The target was a DUF7344 domain-containing protein from Natrialbaceae: MTDQTLDRVFSTLGDSRRRLVCRHLARADEHVVSVGELSAFVADARTERSSAPSDDRRSRIATRLYHVHLPALDDADIVDYDAKNESVAIDSAFPIAVDLLRSVDDRPERPDGAPTID

The starting antibody Fv, numbered sequentially along each chain, was: VH: EVQLLESGGGLVQPGGSLRLSCAASGFTFSNYAMSWVRQAPGKGLEWVSSISGGGSYIYYADSVKGRFTISRDNSKNTLYLQMNSLRAEDTAVYYCARHEREDGTTVGALAVWGQGTTVTVSS VL: QAVLTQPASLSASPGASASLTCTLRSGLNVGELYIYWYQQKPGSPPQYLLRYLSDSNKQQGSGVPSRFSGSKDASANAGILLISGLQSEDEADYYCMILDLLGAVFGGGTKLTVL

Folding the sequences together gives this model.
């Protein structure tokens, strides 16, 4: 693994939606999910209201997932995004992405409750 | 109809080995991710290991990595746990559990459990 | 340090409600995770109750009464299992679970006593 690969993965995981995609894909059997299921999860995971998100909000999240986030993850070799078949699978850099997310998850609690960087 | 039946538990000395089996029936075994979950006497549930439906993806709790090996034989509808270098803290009831399939192939809740098989590691 | 923290015990009266909490470690965000809940009675394997991501994305386990429901307290970074109309049969151990990046993690469990 090169320093360039690590830099790309770090940069790509700077976005919370791309991190959610990785987390959901890690839980998928055989690590393949449909874009539709992924879109629903990303839309639902960020709501703090007791009511369902509006159709307009879900549509906007889905549009950005299709056009921005999945291409970015694909460009970084974290996922293999198949737009024709509307599926997402893990790719060669996915293990690096998982390792970085685990490092964040394992950080000690800070006094204000936020995770520790470094 | 859907059933999981564990076997292979017993009494073993520290450093010993055991192989647990879980016989599945009443469903298409290869469609489901499976887990082993253990429970020490008087304690809570502890996840041990998981394996994908096709067997290609395997995960272990840190406490068992390098000592335990999960496997499955989809032609025999059987899940296995090979336990080597056993320690006293491995003493527990070991449950075989099936993950539900949520939309598509997403791994979900452990909704089907066996009755468990008891492993005692004692000198 | 525990990934999921549950109080060791809770007591409530028949007919009342019990609110069981499952607090995630600060490195995790409860809003991003399905919280799964399980009931276990003495001598028996656990039984799946429900999962909760949001009000628009939740699932009741097969045969589980609607008096069992899930929610979250985002300010506490916690999942919540609500049991309303408590019955004596609800006396059991309750575990929360998440599916994290590499596997599953259970909370330590809460013993619910119905008095």
């Amino acid at each position: 693994m090169t320093d360039q690969t690590l830099d790309r993965v770090f940069s790509t995981l700077g976005d919370s939606r791309r991190r959610l995609v990785c987390r959901h894909l890690a839980r998928a059997d055989e690590h393949v999910v449909s874009v539709g299921e992924l879109s629903a999860f990303v839309a639902d995971a960020r709501t703090e209201r007791s009511s369902a998100p509006s159709d307009d909000r879900r549509s906007r999240i889905a549009t950005r997932l299709y056009h921005v986030h999945l291409p970015a993850l694909d460009d970084a070799d974290i996922v293999d995004y198949d737009a024709k078949n509307e599926s997402v699978a893990i790719d060669s850099a996915f293990p690096i992405a998982v390792d970085l997310l685990r490092s964040v998850d394992d950080r000690p609690e800070r006094p204000d409750g936020a995770p520790t960087i470094d | 109809e859907v059933q999981l039946l564990e076997s292979g538990g017993g009494l073993v000395q520290p450093g010993g080995s055991l192989r647990l089996s879980c016989a599945a029936s009443g469903f298409t075994f290869s469609n489901y991710a499976m887990s082993w979950v253990r429970q020490a006497p008087g304690k809570g549930l502890e996840w041990v290991s998981s394996i994908s439906g096709g067997g290609s993806y395997i995960y272990y709790a840190d406490s068992v990595k390098g000592r335990f090996t999960i496997s499955r034989d989809n032609s025999k509808n059987t899940l296995y746990l090979q336990m080597n270098s056993l320690r006293a803290e491995d003493t527990a009831v070991y449950y075989c559990a099936r993950h539900e399939r949520e939309d598509g192939t997403t791994v979900g809740a452990l909704a089907v459990w066996g009755q468990g098989t008891t492993v005692t590691v004692s000198s | 340090q525990a990934v999921l923290t549950q109080p060791a015990s809770l007591s409530a009266s028949p007919g009342a409600s019990a609110s069981l909490t499952c607090t995630l470690r600060s490195g995790l965000n409860v809003g991003e995770l399905y919280i799964y809940w399980y009931q276990q009675k003495p001598g028996s394997p656990p039984q799946y109750l429900l999962r909760y991501l949001s009000d628009s994305n939740k699932q009741q386990g097969s045969g589980v009464p609607s008096r069992f429901s899930g929610s979250k307290d985002a300010s506490a970074n916690a999942g919540i299992l609500l049991i309303s109309g408590l019955q004596s049969e609800d006396e059991a151990d309750y575990y929360c679970m998440i599916l994290d990046l590499l596997g599953a993690v259970f909370g330590g469990g809460t013993k619910l006593t119905v008095l």

All structures and outcomes here came from computation rather than measurement, and real binding may differ.

The first design combined heavy S52→W / light Y34→H / light S56→D / light L101→I. On the target, heavy S52 had hydrogen-bonded to E30 and light S56 to D44, while light Y34 lay against R27 and F41, and light L101 against R23, L101 and R102. The design was predicted to bind far more weakly than the start and could not be placed reliably. Disrupted serine hydrogen bonds may have contributed, but no mutation could be blamed individually.

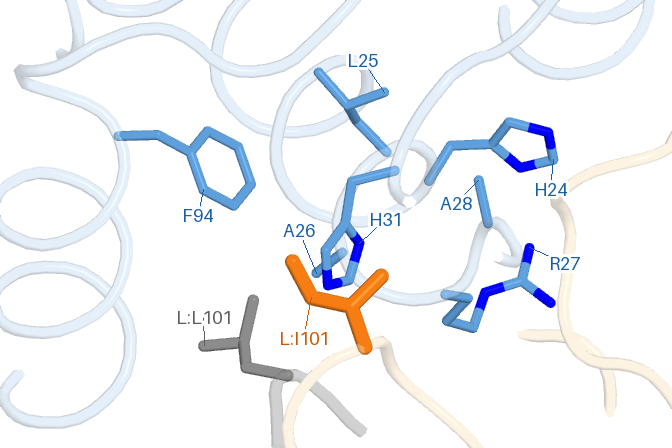
Light L101→I overlaid on the earlier pose, with the old side chain gray, the new one orange, and target residues including A26, R27 and F94 blue. Here and below, any dashes link polar atoms that lie close in one sampled model; the text follows the consensus of the predictions, so the two can differ.

Heavy V107→E replaced a valine that rested against target R27 and D29 and shared a backbone hydrogen bond with R27. This was predicted to impair binding severely. No dependable pose emerged; burying a carboxylate beside target D29 probably cost more than pairing with R27 could repay.

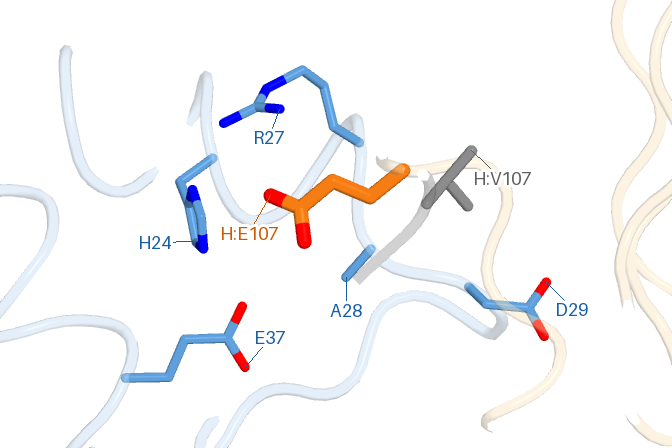
Heavy V107→E overlaid on the earlier pose, near target R27, D29 and E37.

Light L101→W enlarged the leucine touching target R23, L101 and R102. Predicted to bind more tightly, this became the best design so far. The tryptophan kept those partners, reached target C22, A26 and V98, and hydrogen-bonded to target D105. Its broad ring likely covered the patch better, while supplying an NH donor that leucine's side chain lacks.

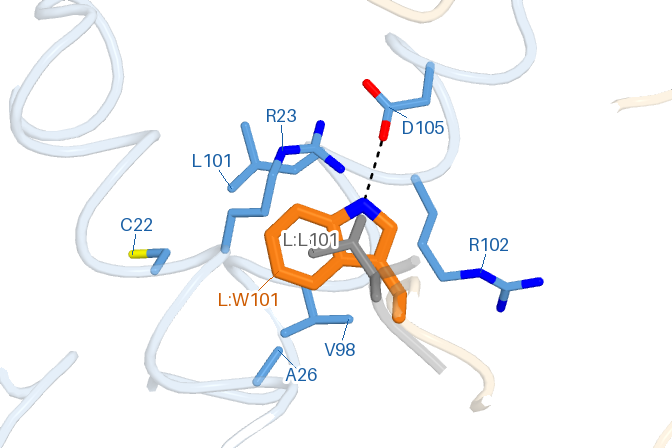
Light L101→W among target C22, R23, A26, V98, L101, R102 and D105.

Next, light G27→A added a methyl group to a glycine that grazed target V104, D105 and R107. Predicted binding was essentially unchanged, and glycine stayed. The alanine leaned on target D105 and light R25 gained a hydrogen bond to the backbone of target D106, but heavy T106 lost its bond to target E37, perhaps cancelling the gains.

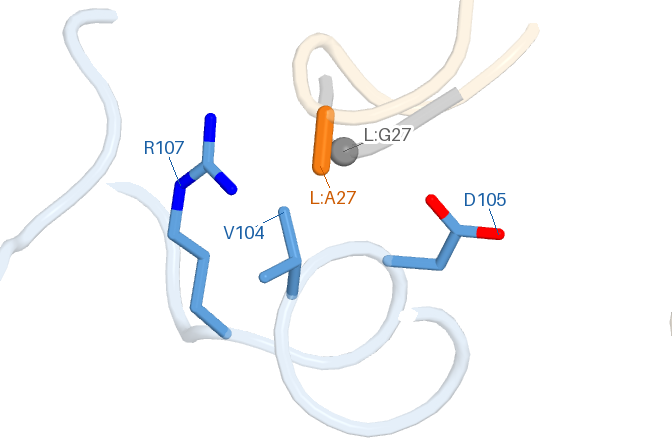
Light G27→A beside target V104, D105 and R107.

Heavy A33→Q / light W101→L lengthened an alanine at the edge of target D29 and removed the tryptophan from its patch. The pair was predicted to be tolerated without benefit and was not kept. The glutamine hydrogen-bonded to target D29, possibly compensating for the contacts lost with target C22, A26, V98 and D105.

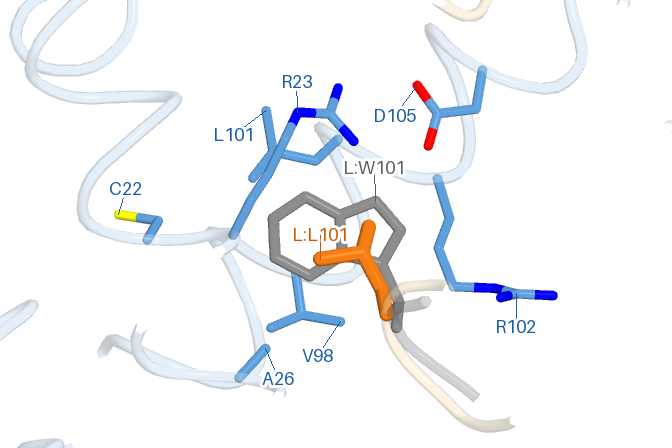
Light W101→L with target C22, A26, V98 and D105 among its surroundings.

Heavy N31→R altered an asparagine that only brushed target D29. The mutation was predicted to be neutral and was set aside. Despite its complementary charge, the arginine found no lasting partner, suggesting that this position was too peripheral.

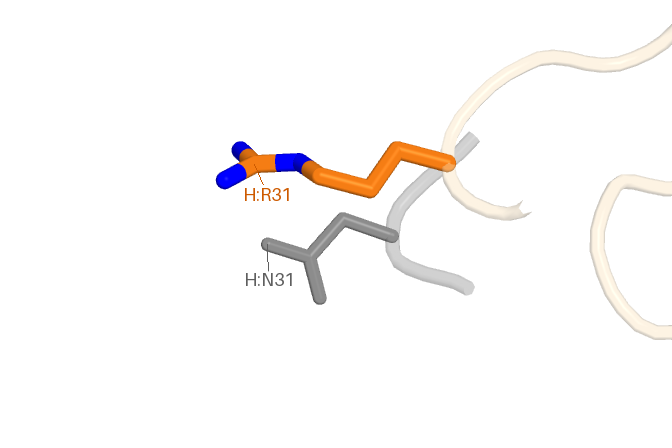
Heavy N31→R, with no target residue near enough to show.

Heavy N31→S / heavy A33→Q / heavy T106→S / light L33→Y followed. Heavy N31 and A33 had skimmed target D29, heavy T106 had touched target R27 and hydrogen-bonded to E37, and light L33 had met target R23. The combination was predicted to stabilize the complex and was carried forward. Hydrogen bonds now joined heavy Q33 to target D29, heavy S106 to target H24 and E37, and light Y33 to target R23. This richer polar network plausibly helped, though the individual contributions were unresolved.

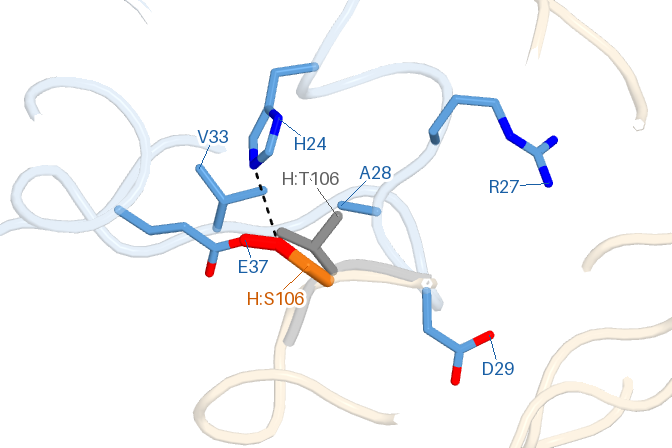
Heavy T106→S near target H24, R27, D29 and E37.

Another design carried heavy S106→G / light E32→N / light L53→I / light S54→D. On the target, heavy S106 had bonded to H24 and E37, light E32 had formed a salt bridge with R23, light L53 had covered F41, D44 and A45, and light S54 had grazed D44 and R46. Binding was predicted to be much weaker, so the design was dropped. Its placement was uncertain, but losing a hydroxyl and a salt bridge while adding an acid near target D44 could all have hurt.

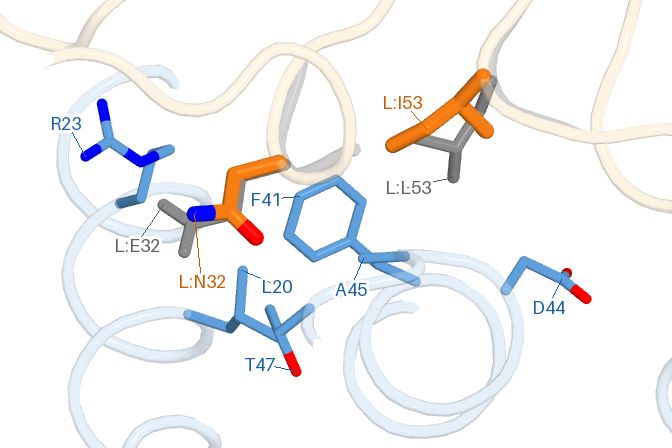
Light E32→N / light L53→I overlaid on the earlier pose, near target L20, R23, F41 and D44.

Light Y34→V / light S54→K changed the tyrosine lying against target F41 and the serine near target D44. The pair was predicted to be highly damaging and was discarded. Although the lysine formed a salt bridge with target D44, the valine scarcely reached target R27, and the antibody shifted, breaking the bond between heavy S106 and target H24. The aromatic ring may have braced the pose, or the lysine may have pulled it aside.

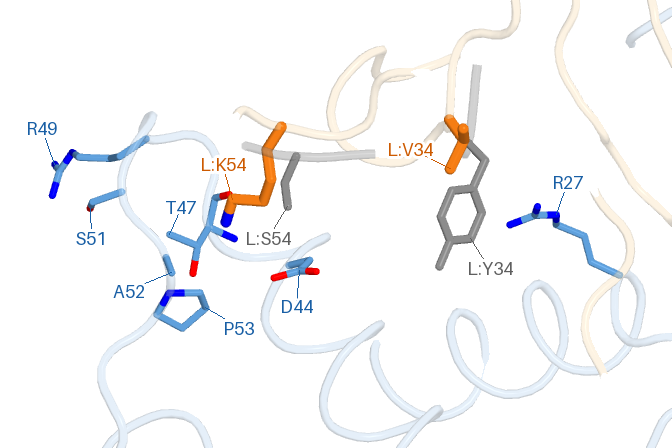
Light Y34→V / light S54→K near target R27, D44 and T47.

In heavy D103→P / light L99→T, the original aspartate had sat near the similarly charged target E37, and the leucine against target R27. These mutations were predicted to improve binding and joined the best design so far. Neither new residue made much contact. Elsewhere, heavy D62 gained a salt bridge to target R102 and heavy Y59 settled against target H31, while some hydrogen bonds to target D29 and E30 disappeared. Relieved repulsion or a stiffer loop might explain the net gain.

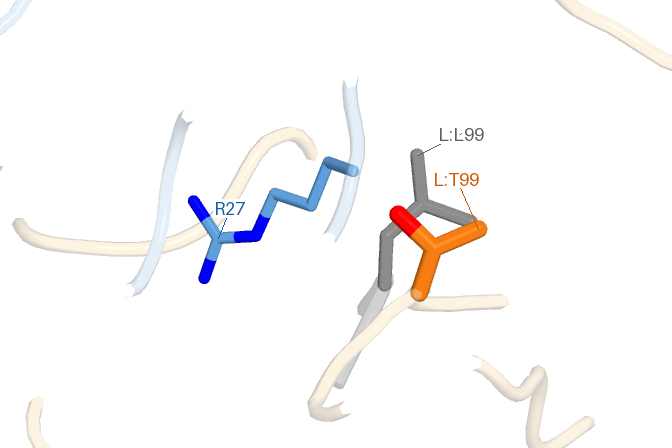
Light L99→T beside target R27.

Heavy G53→R / light E32→A / light Y33→R replaced a glycine bordering target E30, along with the glutamate and tyrosine that held target R23. The design was predicted to destabilize the complex greatly and was not retained. No trustworthy pose was found. Exchanging the partners of target R23 for an alanine and another positive charge was a likely cause, as was crowding at the former glycine.

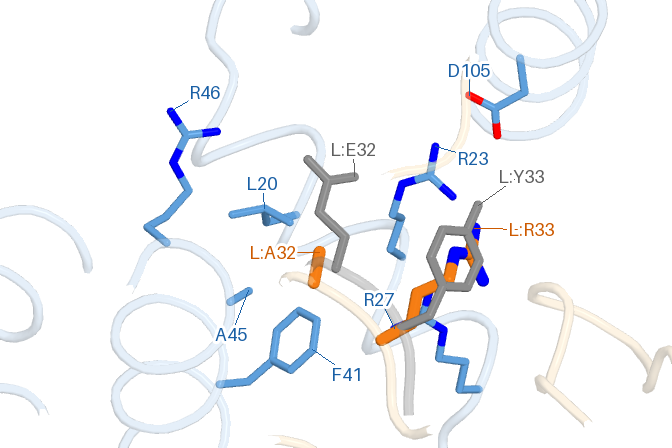
Light E32→A / light Y33→R overlaid on the earlier pose, near target L20, R23 and R27.

Heavy Y57→F / heavy G104→K involved a tyrosine resting on target E30, H31 and I90 and a glycine just within reach of target E37. Much weaker binding was predicted, and both original residues stayed. The new contacts could not be established; the tyrosine hydroxyl may have mattered, or the loop may have needed glycine's flexibility.

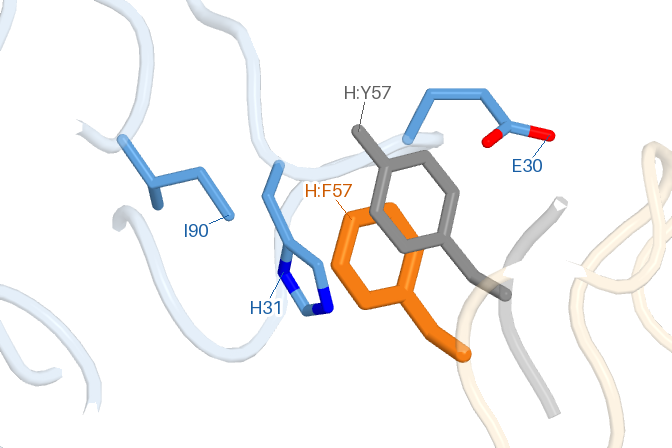
Heavy Y57→F beside target E30, H31 and I90.

Light W101→L was then tried alone, removing the ring that spanned the patch around target A26 and V98. It was predicted to impair binding, so tryptophan remained. Leucine again touched only target R23, L101 and R102, and heavy S106 lost backbone hydrogen bonds to target D29 and E37. This isolated reversal supported the idea that heavy A33→Q had masked the cost earlier.

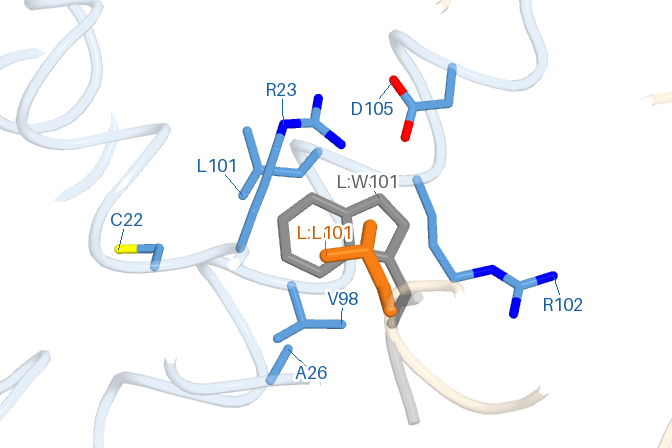
Light W101→L among target C22, R23, A26, V98, L101, R102 and D105.

Heavy Y59→F / heavy R101→F / heavy V107→I changed, respectively, a hydrogen-bond partner of target H31, a salt-bridge partner of target D29 and a valine against target R27. The set was predicted to be severely damaging and was left behind. It yielded no credible pose. Phenylalanine could supply neither polar interaction, and isoleucine may have crowded the loop.

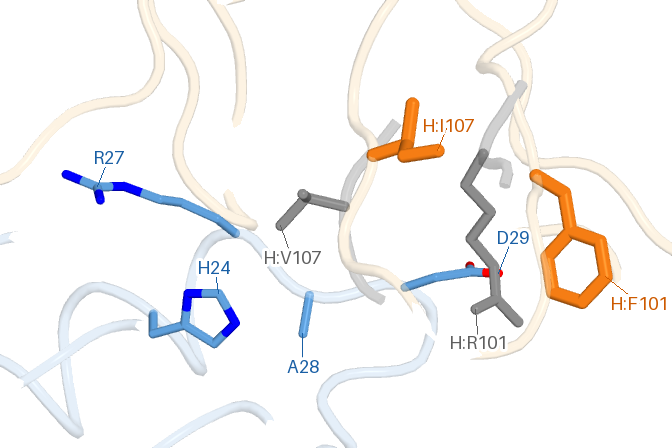
Heavy R101→F / heavy V107→I overlaid on the earlier pose, near target H24, R27, A28 and D29.

Heavy E100→D / heavy A109→G / light A104→R altered residues with no persistent target contact. Together they were predicted to be advantageous and were kept. The replacements also stayed clear of the target. Heavy G54 gained a backbone hydrogen bond to target E30 and light T99 closed onto target R27, while heavy D62 lost its salt bridge. Direct contacts did not explain the result, which may have reflected altered loop shapes.

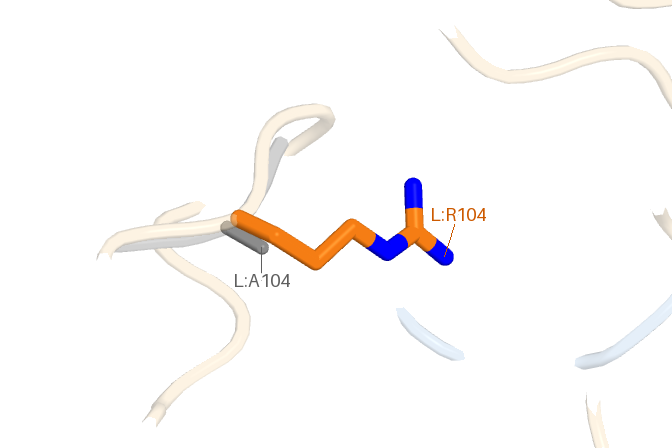
Light A104→R, with no target residue near enough to show.

That design was the best overall, predicted to bind far more tightly than the start, with a confidently modelled interface. It carried N31→S / A33→Q / E100→D / D103→P / T106→S / A109→G in the heavy chain and L33→Y / L99→T / L101→W / A104→R in the light chain.

Its sequence was: VH: EVQLLESGGGLVQPGGSLRLSCAASGFTFSSYQMSWVRQAPGKGLEWVSSISGGGSYIYYADSVKGRFTISRDNSKNTLYLQMNSLRAEDTAVYYCARHDREPGTSVGGLAVWGQGTTVTVSS VL: QAVLTQPASLSASPGASASLTCTLRSGLNVGEYYIYWYQQKPGSPPQYLLRYLSDSNKQQGSGVPSRFSGSKDASANAGILLISGLQSEDEADYYCMITDWLGRVFGGGTKLTVL

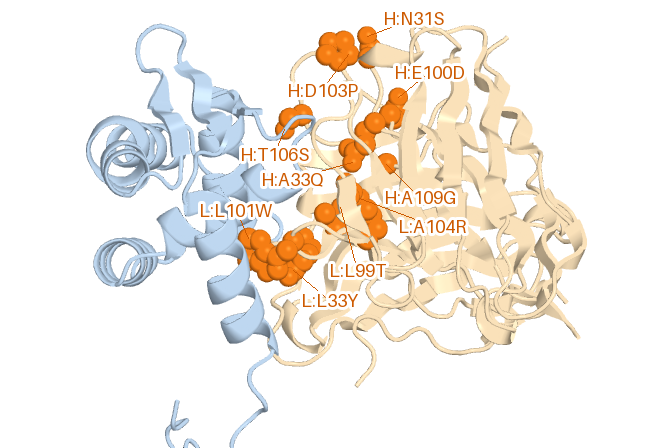
The final complex, with the target pale blue, the antibody pale orange and the mutated side chains as orange spheres.

The predictions most clearly favored tryptophan at light 101, covering the helical patch around target A26 and V98 and bonding to D105, and a compact nonpolar valine over an acid at heavy 107, against target R27. Combined mutations suggested further preferences: glutamate at light 32 and tyrosine at light 33 for target R23, an aromatic ring at light 34 and leucine at light 53 for target F41, and small hydrogen-bond donors at light 56 and 57 for target D44. In the heavy chain, the favored design placed a small hydroxyl side chain at 106 by target E37, and tyrosines at 57 and 59 around target H31.

The predictions disfavored combinations that stripped away these polar partners or put like charges together, and adding a positive residue near a target acid was not enough by itself.